User: What is the target, and how does the starting design sit on it?

Advisor: The target is an HPr family phosphocarrier protein from Glycomyces, and the binder is a nanobody, numbered sequentially rather than by an antibody scheme. Every structure and binding effect described here is a computed prediction, not a measurement.

Target: MAERRVKVTTEVGIQARPATVFVETAAQSAGEVFIAKTDGERHDAKSILQVLVLDVRPGDEIVLTGDDEDVLDRLAALVSASGTTGEHAGAEDGRDFADIDER

Starting nanobody: QVQLQESGGGLVQAGGSLRLSCAASGRTSSIRIMAWFRQTPGKEREFVAAIDLYNGETLYADSVKGRLTISRGNAKNTVSLQMNVLKPDDTAVYYCAALELTYDYRPLYWGQGTQVTVSS

Structure prediction before any mutation:
Amino acid sequence: MAERRVKVTTEVGIQARPATVFVETAAQSAGEVFIAKTDGERHDAKSILQVLVLDVRPGDEIVLTGDDEDVLDRLAALVSASGTTGEHAGAEDGRDFADIDER
Amino acid sequence: QVQLQESGGGLVQAGGSLRLSCAASGRTSSIRIMAWFRQTPGKEREFVAAIDLYNGETLYADSVKGRLTISRGNAKNTVSLQMNVLKPDDTAVYYCAALELTYDYRPLYWGQGTQVTVSS
């Protein structure tokens, strides 16, 4: 399997609409696609629930793994490109359902 | 906008079962995920279970795995939580939550909660 290490630079990380686009892109691979935070367990990148629970934030480093290098490259680009307009909109409002920091 | 209504809470003896239900009403077309959380007095709200309404995938907290089952209900935007082999530690207010994924942020809608009390 090929591997890509990517620093997440999008304003919201992999959440909400970007998470939906990420998962749909991963689903274009015929083989498995995995996502992990550095030193973390692998999660199924084709699962919206597992991607959301991972709670990828701006500044996190993730590892993408799979056999389809074009899909991996597109996934890497998604986390570097989404939400790039203007100043940061501020912290995400509300609480994540995945038991992550409630601040 | 979106209103969530829980039902099915109550008093049950340890080892018993309850089935909670949650129905979403209002502008529900964008809801992708529904979930259950629970809270005991003096503690933070904790995740229990979630389900993807589009494909049926589920996810569970380790503390409830194998005992609690989230499923989609018969009515649109309805979920249930089947709770088996209940323990006193499961005593809590159970909250239904719904999540939209069509915005750049994740608005989480909450119900008012239903009390589950498990006596030993």
């Amino acid at each position: 399997m090929a591997e890509r290490r990517v620093k997440v630079t999008t304003e919201v990380g992999i959440q909400a609409r970007p998470a939906t686009v990420f998962v749909e892109t991963a689903a274009q691979s015929a083989g498995e696609v995995f996502i992990a935070k550095t030193d973390g367990e692998r999660h199924d990148a084709k699962s919206i629930l597992q991607v959301l629970v991972l709670d990828v934030r701006p500044g996190d480093e993730i590892v993408l793994t799979g056999d389809d290098e074009d899909v991996l490259d597109r996934l890497a680009a998604l986390v570097s490109a989404s939400g790039t307009t203007g100043e940061h909109a501020g912290a995400e409002d509300g609480r994540d359902f995945a038991d992550i920091d409630e601040r | 906008q979106v209103q969530l209504q829980e039902s099915g809470g109550g008093l049950v003896q340890a080892g018993g079962s309850l089935r909670l239900s949650c129905a979403a009403s209002g502008r529900t077309s964008s809801i992708r995920i529904m979930a259950w959380f629970r809270q005991t007095p003096g503690k933070e709200r904790e995740f229990v279970a979630a389900i993807d309404l589009y494909n049926g995938e589920t996810l569970y907290a380790d503390s409830v795995k194998g005992r609690l089952t989230i499923s989609r209900g018969n009515a649109k935007n309805t979920v249930s939580l089947q709770m088996n082999v209940l323990k006193p530690d499961d005593t809590a207010v159970y909250y239904c939550a719904a999540l939209e994924l069509t915005y750049d942020y994740r608005p989480l809608y909450w119900g008012q909660g239903t009390q589950v009390t498990v006596s030993s």

The binder's Ile33, Asp52, Glu57 and Leu59 gather around the target's Leu49, with Glu57 hydrogen-bonding to target Ser47. In CDR3, Leu101 rests against the target's Ala16, Ile48 and Leu52. Binder Tyr103 makes a backbone hydrogen bond with target Arg17, and binder Asp104 forms a salt bridge with that arginine. Several hydrophobic binder side chains surround the target's Phe97.

User: What happens with arginine 106 to leucine and leucine 108 to phenylalanine in CDR3?

Advisor: The mutant ranks about the same, so the start remains the current lead. Arg106 lay against target Gln15 and paired with target Asp55, while Leu108 touched target Phe97. The pose shifts and neither replacement keeps a steady contact, suggesting those interactions are dispensable.

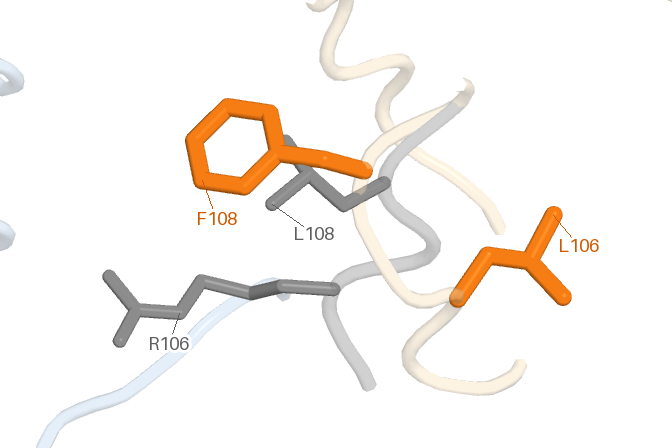
Arginine 106 to leucine and leucine 108 to phenylalanine, with old side chains gray and new ones orange; target residues, blue in these close-ups, are too distant to appear here. The close-ups each come from a single predicted structure, whose polar contacts are dashed; the text goes by what most predictions agree on, which may be fewer bonds.

User: And isoleucine 51 to leucine with aspartate 52 to asparagine, in CDR2?

Advisor: This ranks worse. Ile51 only grazed target Leu49, while Asp52 packed against it. Asparagine keeps aspartate's shape without its charge, but the mutant has no reliable pose, so the cause is unclear.

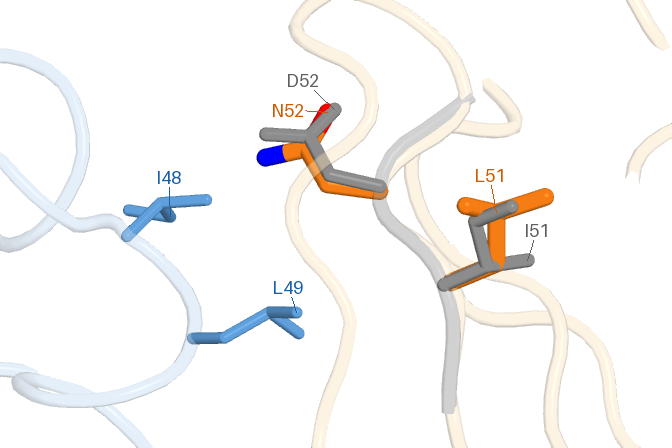
Isoleucine 51 to leucine and aspartate 52 to asparagine, beside target Ile48 and Leu49.

User: What about leucine 59 to asparagine?

Advisor: That swap is predicted to weaken binding. Leu59, in CDR2, covered the target's Leu49 and Val53, and without it no convincing pose emerges. A short polar amide is probably a poor partner for those hydrophobic side chains.

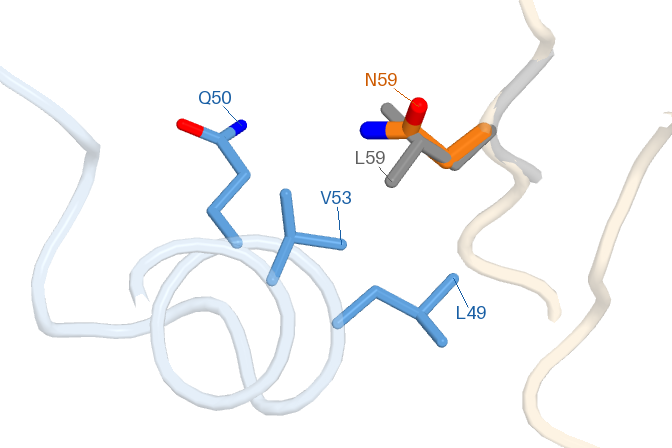
Leucine 59 to asparagine, near target Leu49, Gln50 and Val53.

User: Leucine 99 to threonine together with leucine 101 to tyrosine?

Advisor: The modelled interface deteriorates, and the pose becomes uncertain. Leu99 touched target Phe97, and Leu101 fitted among target Ala16, Ile48 and Leu52. Threonine offers less hydrophobic surface and tyrosine may be too bulky; either could be responsible.

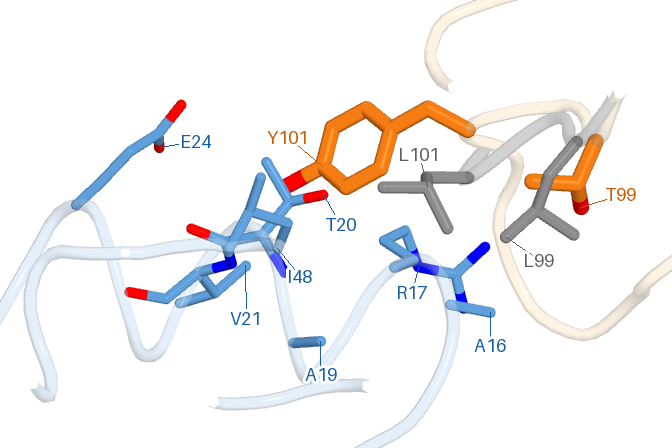
Leucine 99 to threonine and leucine 101 to tyrosine, with target residues including Ala16, Thr20 and Ile48.

User: How about leucine 101 to isoleucine with tyrosine 105 to glutamate?

Advisor: The ranking holds steady. Ile101 reaches the same target residues as leucine, consistent with their similar size and chemistry. Tyr105 only brushed target Ala16 and Asp93, and glutamate still brushes Ala16.

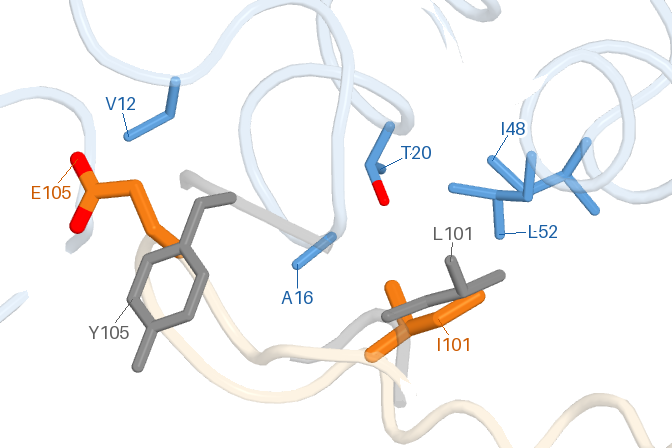
Leucine 101 to isoleucine and tyrosine 105 to glutamate, near target Val12, Ala16, Ile48 and Leu52.

User: And leucine 59 to isoleucine?

Advisor: Predicted binding is essentially unchanged. Isoleucine still covers target Leu49 and Val53, and binder Glu57 adds a hydrogen bond to target Gln50. Set beside the asparagine result, this suggests that hydrophobicity matters more here than exact branching.

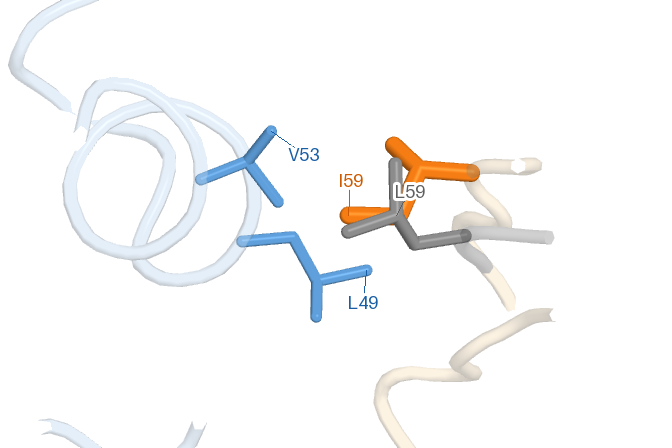
Leucine 59 to isoleucine, against target Leu49 and Val53.

User: What do serine 29 to phenylalanine and glutamate 100 to aspartate do?

Advisor: The mutant ranks better and becomes the current lead. Neither position, in CDR1 and CDR3 respectively, contacts the target steadily before or after. The pose shifts and binder Leu101 gains target Thr20, so the benefit may be indirect, and neither swap can be singled out.

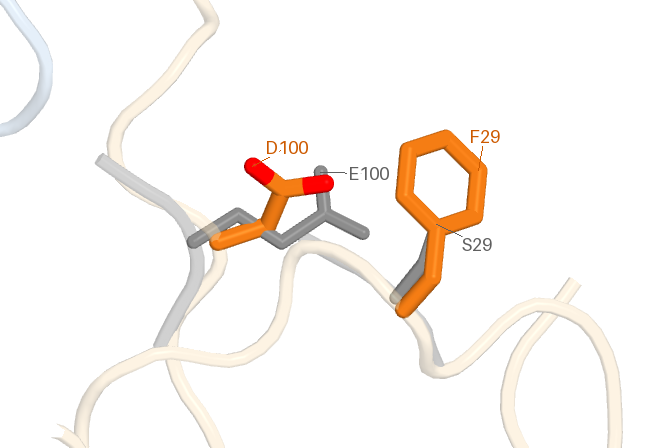
Serine 29 to phenylalanine and glutamate 100 to aspartate, with no target residue close enough to draw.

User: Isoleucine 33 to phenylalanine with tyrosine 105 to asparagine?

Advisor: This is predicted to bind far more weakly, with no dependable pose. Ile33, in CDR1, sat against target Leu49, and Tyr105 in this lead touched target Ile100. Position 105 tolerated glutamate earlier, so crowding by the ring at 33 is plausible, though not isolated.

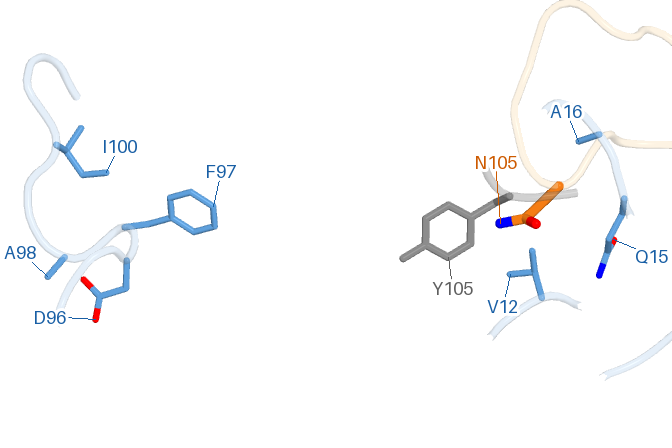
Tyrosine 105 to asparagine, near target residues including Val12, Phe97 and Ile100.

User: What about isoleucine 33 to valine with leucine 101 to isoleucine?

Advisor: It ranks level with the current lead. Val33 still meets target Leu49. In a shifted pose, Ile101 keeps only target Thr20, and both it and binder Tyr103 lose their backbone bonds to target Arg17. The contacts do not explain why those losses cost so little.

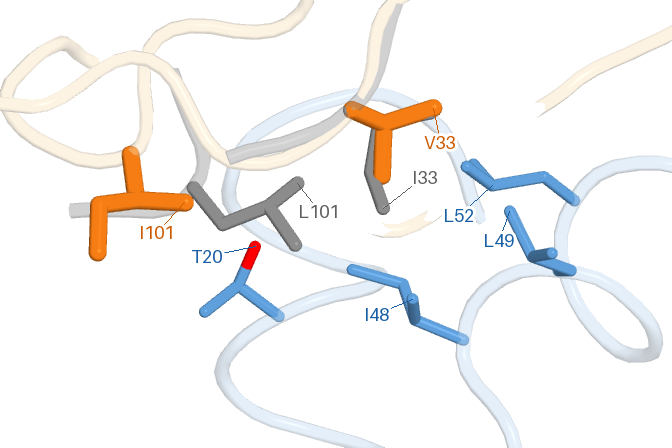
Isoleucine 33 to valine and leucine 101 to isoleucine, with target Thr20, Ile48, Leu49 and Leu52.

User: Aspartate 52 to tryptophan and arginine 106 to serine?

Advisor: The modelled interface deteriorates sharply, leaving no trustworthy pose. Asp52 packed against target Leu49, while Arg106 touched target Gln15 and sat near the like-charged target Arg57. Losing that arginine was tolerated before, so tryptophan's bulk is the likelier problem.

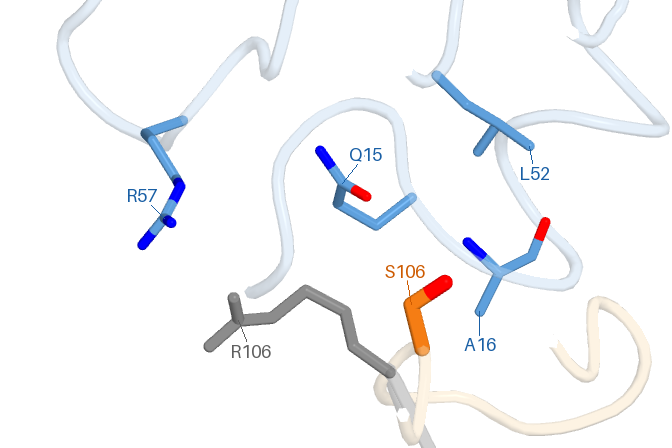
Arginine 106 to serine, near target Gln15, Ala16, Leu52 and Arg57.

User: And alanine 50 to glycine with tyrosine 105 to histidine?

Advisor: These swaps are predicted to strengthen binding, and both enter the current lead. Position 50, in CDR2, skims target Leu49 either way, and His105 gives up tyrosine's contact with target Ile100. Removing a methyl group might let the shifted pose settle, but the contacts offer no clear reason.

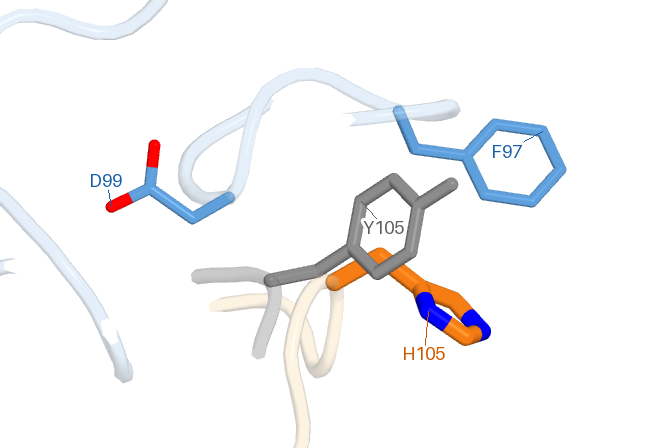
Tyrosine 105 to histidine, near target Phe97 and Asp99.

User: What about isoleucine 51 to leucine with aspartate 52 to glycine?

Advisor: The mutant ranks far worse. Position 51 still grazes target Leu49, Gly52 loses aspartate's light touch on target Ile48, and binder Ile33 picks up Ile48. Such small changes hardly explain the drop; perhaps aspartate supports the shape of CDR2, which glycine would loosen.

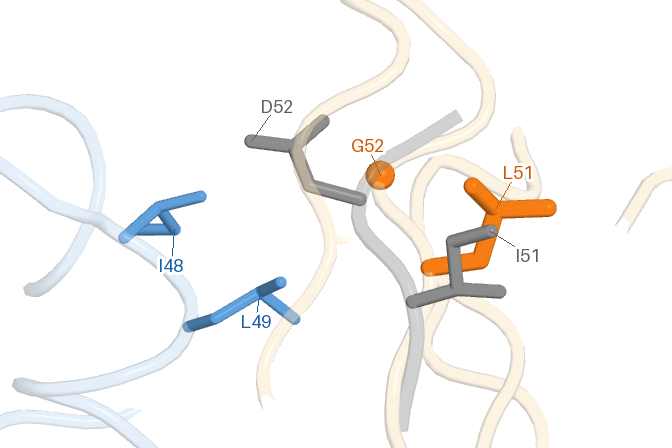
Isoleucine 51 to leucine and aspartate 52 to glycine, beside target Ile48 and Leu49.

User: Leucine 59 to glutamine with aspartate 104 to tyrosine?

Advisor: Together they are predicted to weaken binding. The pose shifts, and Gln59 keeps target Leu49 but loses Gln50 and Val53. Tyr104 trades the salt bridge with target Arg17 for packing on target Val12 and Pro18. Either the thinner hydrophobic cover or the missing charge pair could account for it.

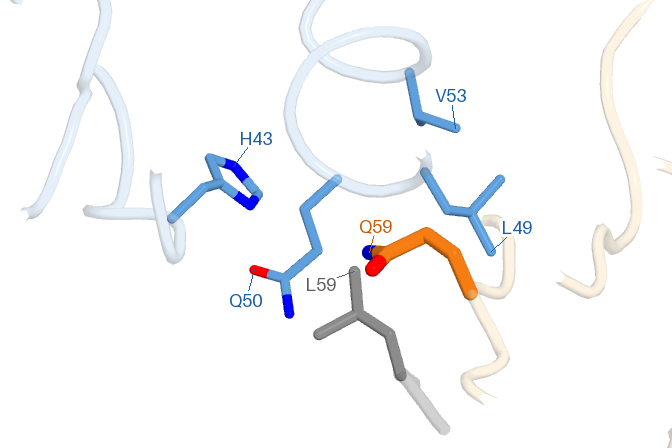
Leucine 59 to glutamine, near target Leu49, Gln50 and Val53.

User: What if histidine 105 goes back to tyrosine?

Advisor: The ranking barely moves, so histidine stays. The pose shifts, but neither ring holds a steady target contact. This hints that Gly50 contributed more than His105 to their shared gain.

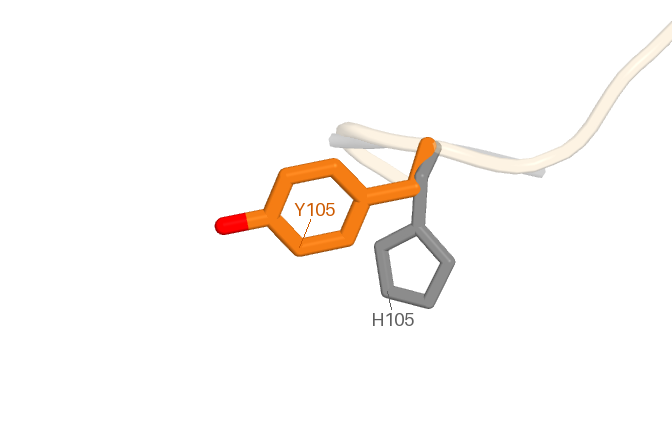
Histidine 105 to tyrosine, with no target residue close enough to draw.

User: And isoleucine 51 to leucine with glutamate 57 to asparagine?

Advisor: Predicted binding stays about the same. In a shifted pose, Asn57 loses glutamate's hydrogen bond to target Ser47 and, like Leu51, only grazes target Leu49. That bond appears optional. Since Leu51 is tolerated here, the earlier losses involving it more likely came from replacing binder Asp52.

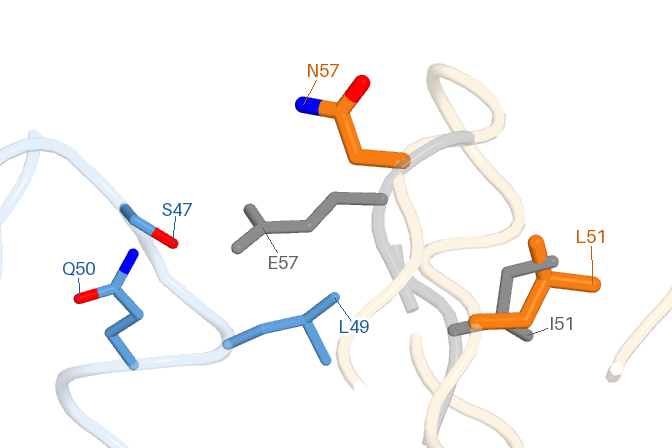
Isoleucine 51 to leucine and glutamate 57 to asparagine, near target Ser47, Leu49 and Gln50.

User: How about serine 30 to asparagine with arginine 106 to proline?

Advisor: The modelled interface improves, making this the current lead. Position 30, in CDR1, has no steady target contact either way. Arg106 had none in the previous lead, whereas Pro106 rests on target Ala16. The pose shifts, bringing binder Ile33, Ala35 and Phe37 onto target Phe97. Proline may stiffen CDR3 while adding a compact nonpolar contact, though its share is not isolated.

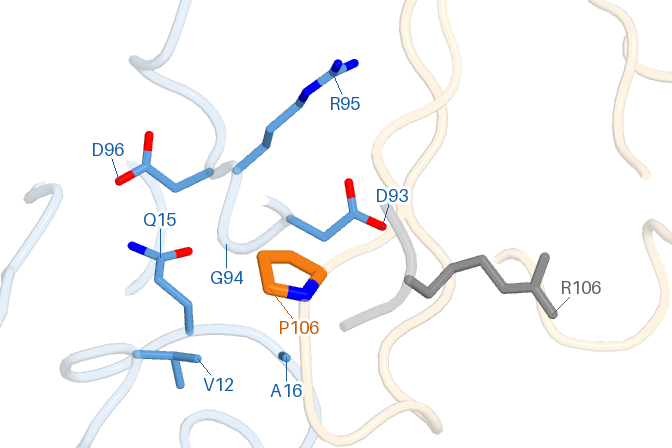
Arginine 106 to proline, near target residues including Val12, Gln15 and Ala16.

User: What does arginine 32 to leucine do?

Advisor: It is predicted to bind far more weakly. Leu32, in CDR1, packs on target Ile48, which arginine only brushed. However, binder Ile33 and Ala35 lose target Phe97, and binder Arg45 loses target Ile100. The new local contact may come at the expense of the wider fit.

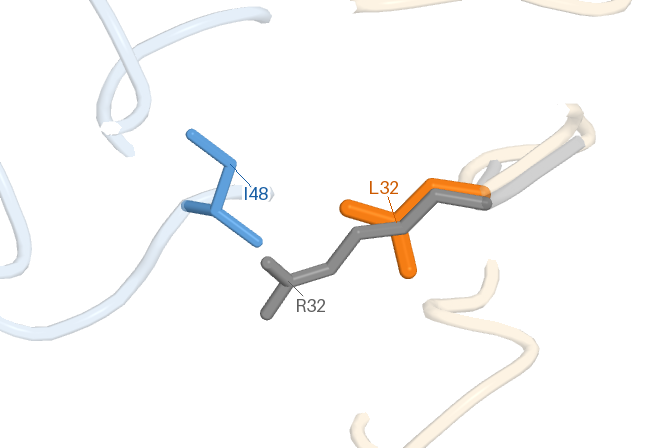
Arginine 32 to leucine, beside target Ile48.

User: Isoleucine 33 to alanine with tyrosine 103 to glutamine?

Advisor: This ranks much worse. Ile33 packed on target Leu49 and Phe97, but alanine scarcely reaches Leu49. Binder Ala35 and Arg45 again lose their contacts. Gln103 keeps the backbone bond to target Arg17, so the shortened side chain at 33 is the more visible suspect, although tyrosine's ring could matter too.

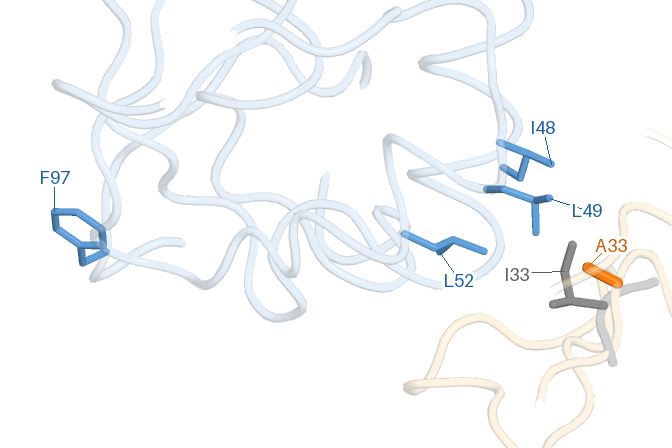
Isoleucine 33 to alanine, with target Ile48, Leu49, Leu52 and Phe97.

User: And leucine 99 to methionine?

Advisor: The mutant ranks better and takes over as the current lead. Leu99 packed on target Leu52 and Phe97, while methionine only brushes Leu52. Binder Ile33 gains target Leu52 and Pro106 gains target Val12, as Ile33, Ala35 and Phe37 release Phe97. The flexible, unbranched side chain may let its neighbours fit better.

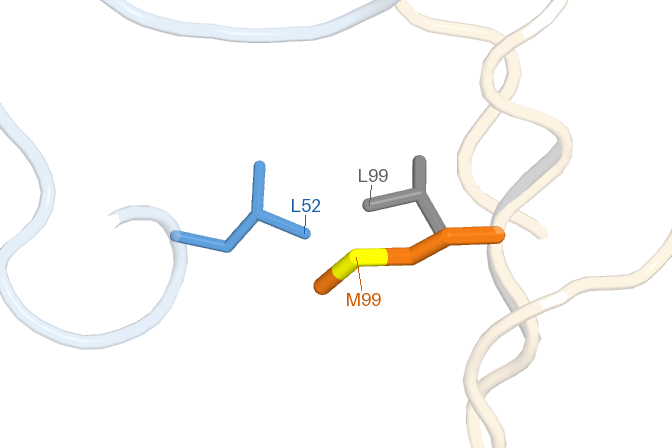
Leucine 99 to methionine, beside target Leu52.

User: Which design ranks best overall?

Advisor: That methionine mutant, which ranks far better than the start and has a confidently predicted interface. It carries Phe29, Asn30, Gly50, Met99, Asp100, His105 and Pro106.

Final nanobody: QVQLQESGGGLVQAGGSLRLSCAASGRTFNIRIMAWFRQTPGKEREFVAGIDLYNGETLYADSVKGRLTISRGNAKNTVSLQMNVLKPDDTAVYYCAAMDLTYDHPPLYWGQGTQVTVSS

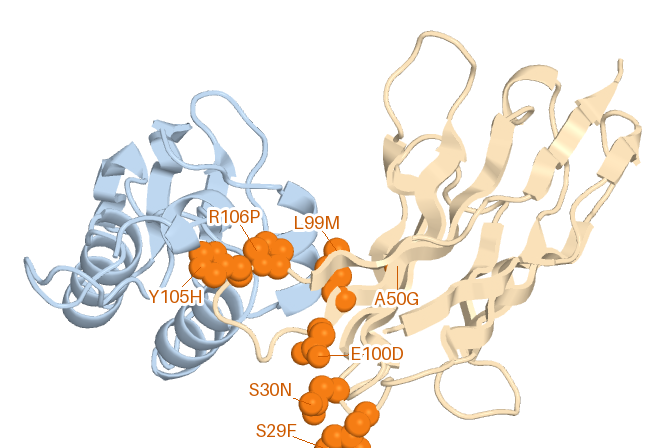
The whole final complex, with the target pale blue, the binder pale orange and side chains that differ from the start as orange spheres.

User: So what does this target want from a binder?

Advisor: The predictions favor medium-sized aliphatic side chains over the target's helical patch of Ile48, Leu49, Leu52 and Val53. Binder Ile33, Leu59 and Leu101 provide them, helped by framework Phe47. Valine at 33 and isoleucine at 59 or 101 are tolerated.

Along the edge, the backbones of binder residues 101 and 103 hydrogen-bond to target Arg17, and binder Asp104 pairs with its charge, despite lying near target Asp93. Binder Pro106 rests on target Val12 and Ala16, and His105 on Val12 and Phe97, though contacts with Phe97 vary among the leads. The predictions also favor methionine at binder position 99 and, less certainly, glycine at 50, both probably acting indirectly.

They favor keeping the binder's Arg32 and Asp52 and avoiding polar amides at 59. On the weaker evidence of paired swaps, they also disfavor alanine or phenylalanine at 33, threonine at 99, and tyrosine at 101 or 104.